# Designing a minibinder against a protein adenylyltransferase

Protein adenylyltransferase target sequence: MKREQALKLLREHKQEFEEQYGITRLGIFGSVARDEAVDSSDVDVVVEMPPDMFARVSLKEELETIFRSKVDLVRYWRRMNHYLKRRIDREAYYV

Starting binder sequence: SEEIEKEFKEELAEALEKIKNSNFDSYKKKEELDRALSKQISRAMKLGLTKEEMIKIFARIGEALKDDIKEVLGSEEELKEFFAQFAQ

Backbone model:
Amino acid sequence: MKREQALKLLREHKQEFEEQYGITRLGIFGSVARDEAVDSSDVDVVVEMPPDMFARVSLKEELETIFRSKVDLVRYWRRMNHYLKRRIDREAYYV
Amino acid sequence: SEEIEKEFKEELAEALEKIKNSNFDSYKKKEELDRALSKQISRAMKLGLTKEEMIKIFARIGEALKDDIKEVLGSEEELKEFFAQFAQ
Repeated sequence: MKREQALKLLREHKQEFEEQYGITRLGIFGSVARDEAVDSSDVDVVVEMPPDMFARVSLKEELETIFRSKVDLVRYWRRMNHYLKRRIDREAYYV
Repeated sequence: SEEIEKEFKEELAEALEKIKNSNFDSYKKKEELDRALSKQISRAMKLGLTKEEMIKIFARIGEALKDDIKEVLGSEEELKEFFAQFAQ
């Protein structure tokens, strides 16, 4: 999946996700964001949202349907993994 | 049902044992715990459990497995943050 294809799909659904899951930011990072993804690549998605694991699992599964790919959904928050935070800060494209 | 809850608990306990016995660093162990729990929550949703039912079931499972979960997470503070995700 190309970066711009993934961003287009996220933009098309962002308002629904804001309303349904309470997200305030939505973006991609990792190999798709770098345009280095192959067909088997997971899509790395970053969100800012309340700490609700049930909502996060629901959103991940909805994204997997939209992308027709496995999704690694990461919540961005102050106390998250330092290495992951730095990678997202460097690579992420937000919609 | 009690049988479904028992199955979820057994699957999580097995996953926790594998994580504890792995050579993963602390970040990878936490990632694997999140993946294992997310898998069980996904199964519960597909079985038609409501959010209220899932909160109760996973709170009981988390309490039953809290020592193993704390060992993976590494601190009481992280254990509290882990359980906060299910308080909604």

Nothing was measured in the lab, and every structure and outcome here is a computed prediction.

## 1. S42V, E81W and Q85M

Following S42V, E81W and Q85M, the complex showed impaired predicted binding relative to the template (the best design so far, here the starting binder). On the binder's helix 2, valine could not keep S42's hydrogen bond to target E61. On helix 4, tryptophan gave up E81's salt bridge to target R79 and found no steady partner, while methionine still touched target M53 but lacked Q85's backbone hydrogen bond to it. Any of these polar losses could have contributed.

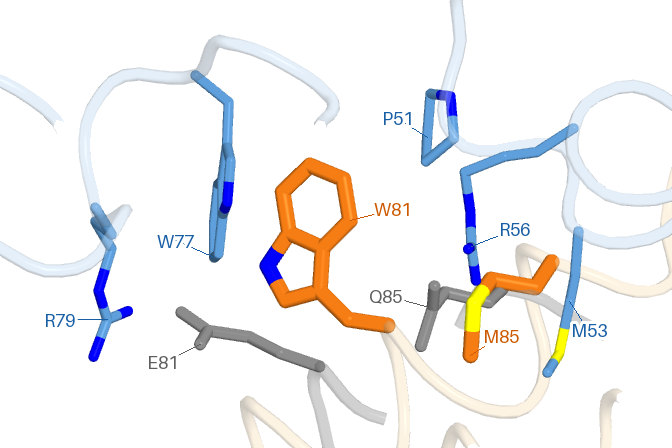
Q85M and E81W near target M53, W77 and R79, with old side chains in gray, new ones in orange and target residues in blue. The close-ups each come from a single predicted structure, whose polar contacts are dashed; the text goes by what most predictions agree on, which may be fewer bonds.

## 2. Q85E

Relative to the template, Q85E was predicted to bind worse. Glutamate formed a salt bridge with target R56 and touched target P51 and M53. However, the backbone hydrogen bond to M53 disappeared, as did binder F86's contact with that residue. The new charge pair apparently did not make up for a poorer fit of helix 4.

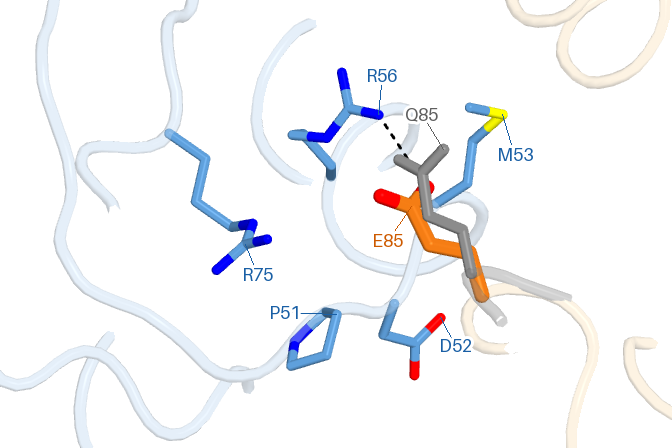
Q85E with target P51, M53 and R56.

## 3. L37M, S38E and E81K

Together, L37M, S38E and E81K were predicted to be strongly detrimental to binding. On helix 2, M37 lay against target M53 as leucine had. E38 formed a salt bridge with target R56, while binder D34 lost its own. K81 put a positive charge beside target R79, turning an attraction into a likely repulsion. The backbone hydrogen bond from binder Q85 also broke. The charge reversal was a plausible culprit, but was not tested alone.

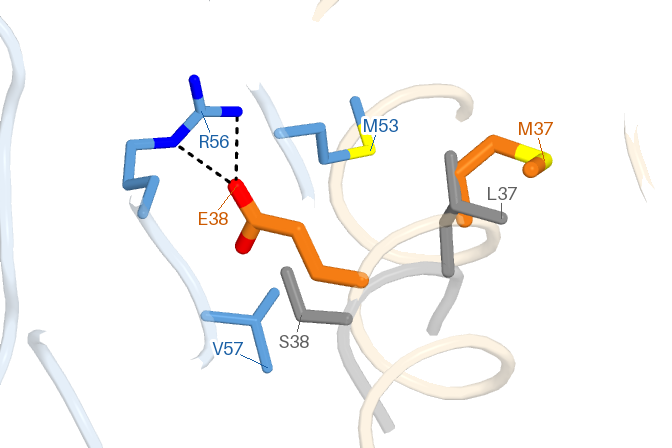
S38E and L37M with target M53, R56 and V57.

## 4. S42R

With S42R in place, the binder roughly matched the template in predicted binding. Arginine replaced serine's hydrogen bond to target E61 with a salt bridge. The cost of ordering and partly desolvating a long, charged side chain may have offset the added attraction. The template kept serine.

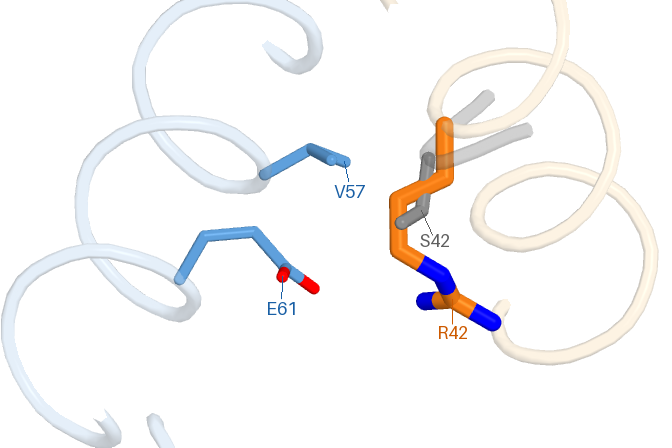
S42R with target V57 and E61.

## 5. I41W

When I41W was made, predicted binding went down sharply. Binder I41, on helix 2, had nestled against the target's hydrophobic patch of M53, F54 and V57. With tryptophan there, the binder could not be placed reliably on the target, so its new contacts were unknown. The large ring was probably too bulky for a space that isoleucine already filled.

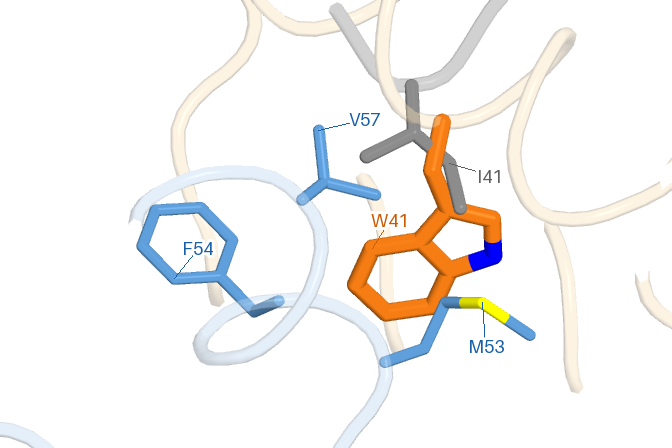
I41W with target M53, F54 and V57.

## 6. M54I

After M54I, the complex was expected to form much less readily. Isoleucine, on the binder's helix 3, still touched target F54 as methionine had. The losses appeared on helix 4: binder E81 no longer lay against target R79, Q85 lost its backbone hydrogen bond, and F86 left target M53. A rigid, β-branched side chain may have shifted the helices where flexible methionine had fitted between them.

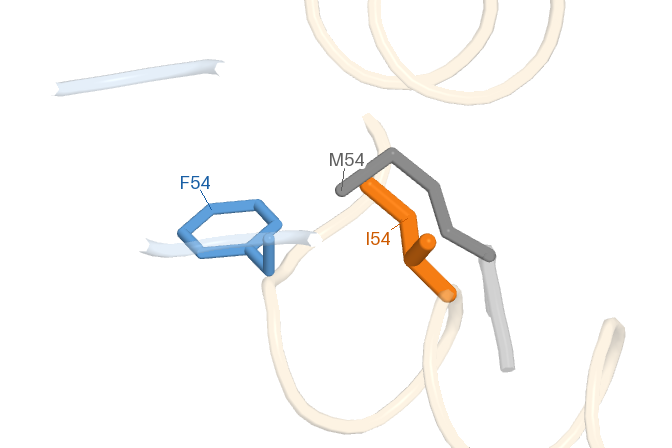
M54I with target F54.

## 7. E81D

Following E81D, the complex showed improved predicted binding. Aspartate kept the salt bridge to target R79 and the contact with target W77, although it no longer rested against R79 and binder Q88 lost touch with target D52. The contacts alone did not explain the gain, but a shorter acid may hold the same charge pair with less loss of flexibility. E81D was carried into the template.

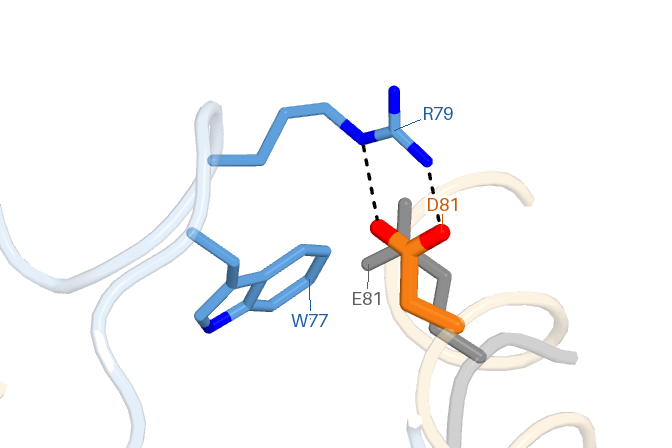
E81D with target W77 and R79.

## 8. S38T

Relative to the template, S38T was predicted to bind about the same. Binder S38 had only grazed target M53, R56 and V57, and threonine's extra methyl group made firmer contact with M53 and V57. That small addition at the edge of the hydrophobic patch seemed to matter little, and serine stayed.

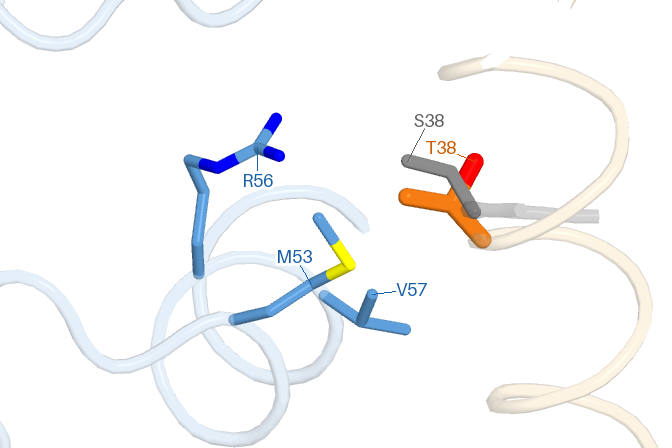
S38T with target M53, R56 and V57.

## 9. Y27K, A84D and F86Y

The combination of Y27K, A84D and F86Y was predicted to be highly detrimental to binding. In the template, binder Y27 rested on target N81 and Y83, A84 brushed target P51, and F86 covered target M53 and F54. The edited binder had no dependable modelled position. Losing the ring at 27, adding an acid at 84 or pushing a hydroxyl into a nonpolar site at 86 could each have been responsible.

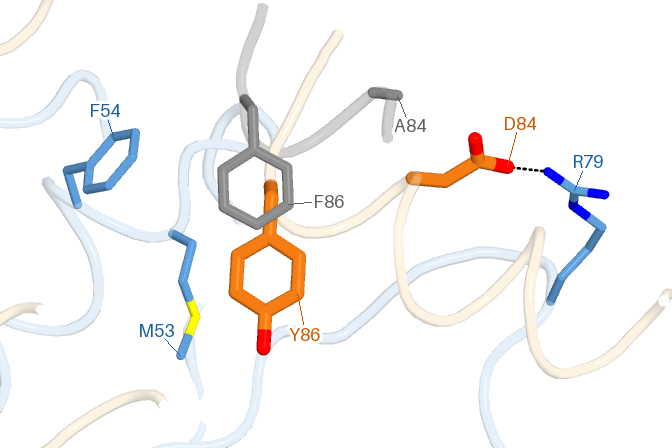
F86Y and A84D with target M53, F54 and R79.

## 10. S42T

With S42T in place, the binder performed about as well as the template in predicted binding. Threonine retained a hydroxyl and with it the hydrogen bond to target E61. Serine, threonine and arginine all offered E61 a polar partner and fared alike, suggesting that size mattered little here. The template was unchanged.

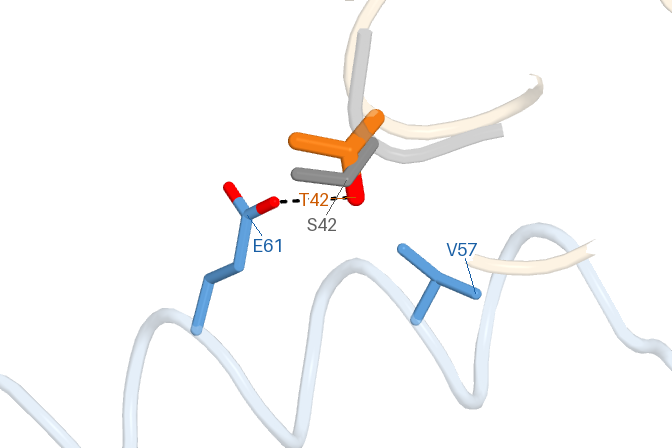
S42T with target V57 and E61.

## 11. Q85R

When Q85R was made, predicted binding dropped steeply. In this template, binder Q85 lay against target M53, bonded to its backbone and also hydrogen-bonded to target R56. Arginine made neither bond and only skimmed target P51 and M53. Binder Y27, F58 and D81 lost contact with target Y83, F54 and W77, respectively. A long, positive side chain near R56 probably unsettled the wider interface.

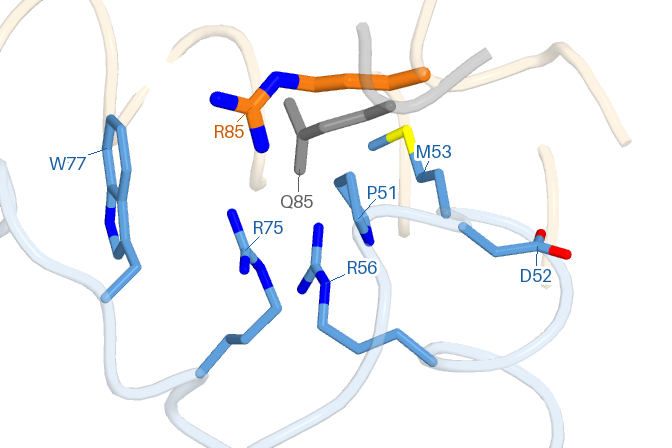
Q85R with target P51, M53 and R56.

## 12. M45K

After M45K, the complex was expected to form more readily. Methionine, on the binder's helix 2, had leaned against target F54, V57 and S58. Lysine gave up that packing for a hydrogen bond to target S58 and a salt bridge with target E61. This position faced the border between the hydrophobic patch and polar surface, where a positive tip apparently suited the target better. M45K joined the template.

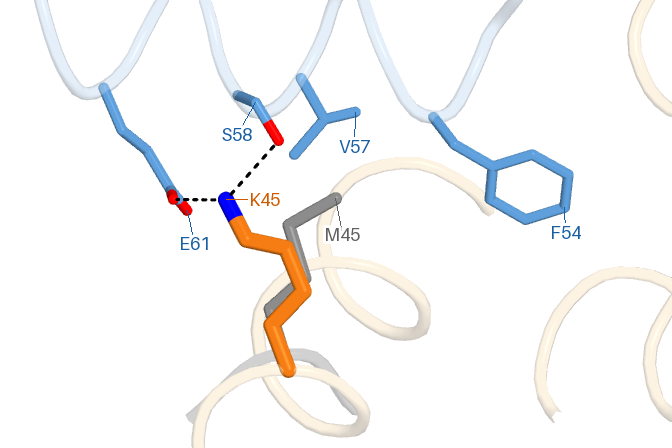
M45K with target F54, V57, S58 and E61.

## 13. Y27F, L37K and F58M

Following Y27F, L37K and F58M, the complex showed greatly impaired predicted binding. Without the hydroxyl, binder F27 kept its contact with target N81 but lost target Y83. K37 still touched target M53, and M58 on helix 3 still touched target F54. The contacts changed too little to explain so large a drop, though a charge against M53 and the loss of a ring beside F54 were both possible costs.

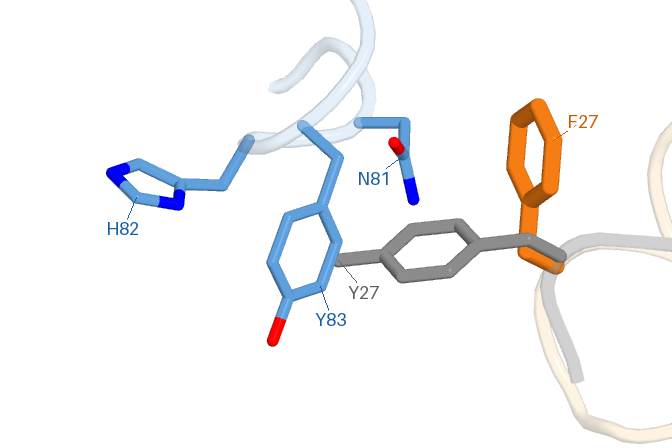
Y27F with target N81, H82 and Y83.

## 14. E77Q, A84E and F86L

Relative to the template, the design with E77Q, A84E and F86L was predicted to bind better. All three edits lay on helix 4. Binder Q77 stayed against target R79 without glutamate's salt bridge, E84 reached target P51 more fully than alanine had, and L86 kept phenylalanine's contacts with target M53 and F54. Binder Q85's packing shifted from M53 to P51. The helix may have seated better, but no single edit could be credited. All three were carried forward.

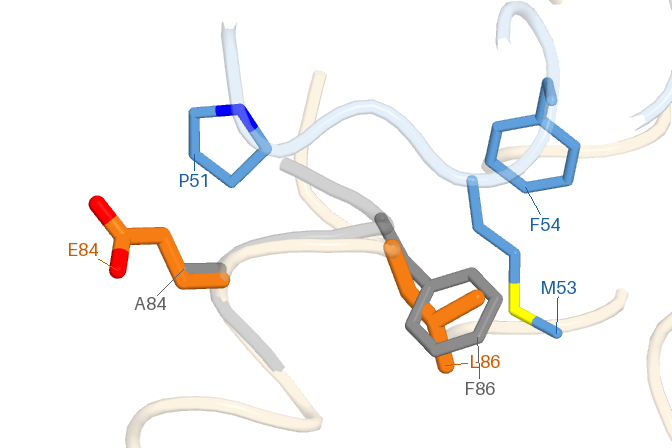
F86L and A84E with target P51, M53 and F54.

## 15. D81M

D81M was predicted to be detrimental to binding. Methionine lay against target W77 and R79 but could not form aspartate's salt bridge, and binder Q77 lost its contact with R79. Nonpolar contact seemed a poor substitute for an acid here, consistent with the earlier designs that included tryptophan or lysine at this position. Aspartate stayed.

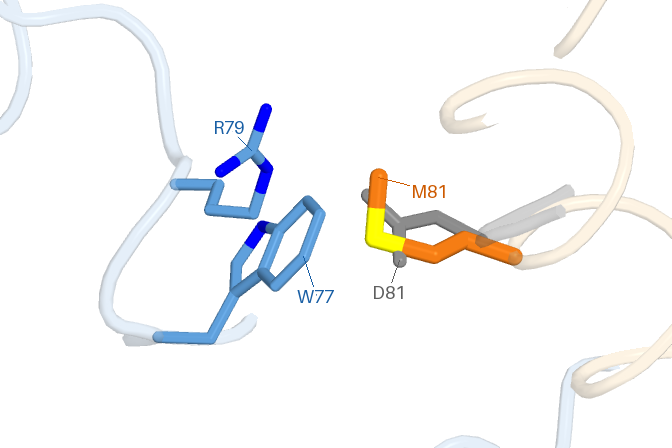
D81M with target W77 and R79.

## 16. F8V, I55K and Q85E

With F8V, I55K and Q85E in place, the binder underperformed the template in predicted binding. Position 8, on helix 1, had no lasting target contact either way, though valine may have left a gap within the binder. K55 still touched target F54, bringing a charge toward a hydrophobic ring. This time E85 kept the backbone hydrogen bond to target M53 and formed salt bridges with target R56 and R75. As in design 2, extra charge pairs did not yield a better design, although here the other edits could have been responsible.

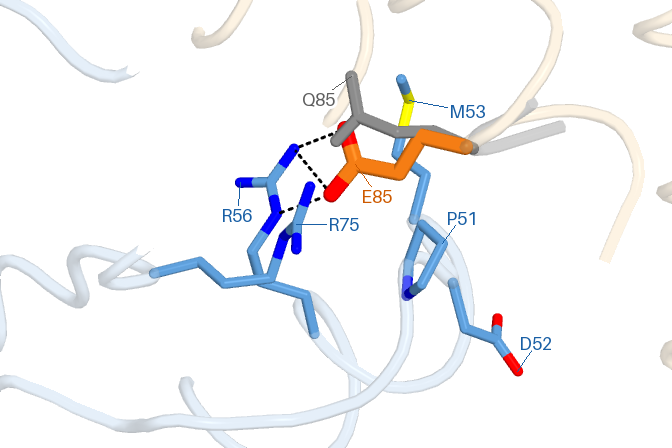
Q85E with target P51, D52, M53, R56 and R75.

## The resulting binder

Design 14 was the best overall, carrying M45K, E77Q, E81D, A84E and F86L. It had a confidently modelled interface and was predicted to bind far better than the starting binder.

Final binder sequence: SEEIEKEFKEELAEALEKIKNSNFDSYKKKEELDRALSKQISRAKKLGLTKEEMIKIFARIGEALKDDIKEVLGSEQELKDFFEQLAQ

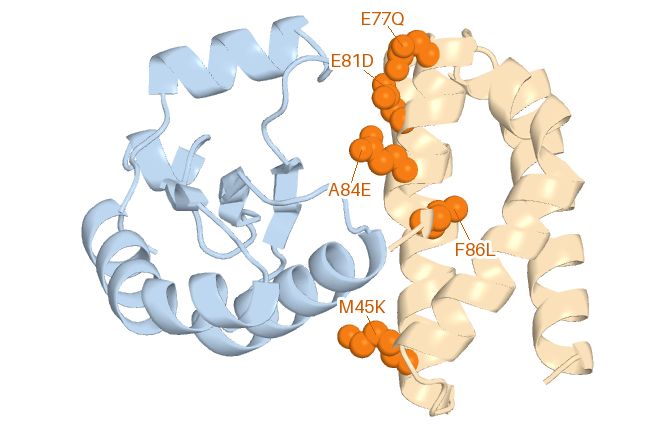
The whole final complex, with the target in pale blue, the binder in pale orange and side chains that differ from the start as orange spheres.

## What the predictions favored

At the center, the predictions favored snug nonpolar side chains around target M53, F54 and V57, supplied by binder L37, I41, M54, I55, F58 and L86. Shape mattered as well as hydrophobicity, since tryptophan at 41 and isoleucine at 54 were each very costly alone. Lysine at 37 or 55 and tyrosine at 86 appeared only in poorer designs, always alongside other edits.

Around that center, the predictions favored specific polar partners. Binder position 81 did best with a short acid facing target R79, and 45 with lysine reaching target S58 and E61. Position 42 accepted serine, threonine or arginine opposite E61. Position 85 did best as neutral glutamine, hydrogen-bonded to the target's M53 backbone and to R56. The best design also retained salt bridges from binder D34 to target R56 and from binder K51 to target D52, with binder Y27 against target N81, H82 and Y83, though none of these was tested alone.

The changes to avoid were extra bulk at binder position 41, β-branching at 54, loss of the acid at 81 and either charge at 85. A new salt bridge did not by itself raise predicted binding, and the benefit depended on where it sat and what it replaced.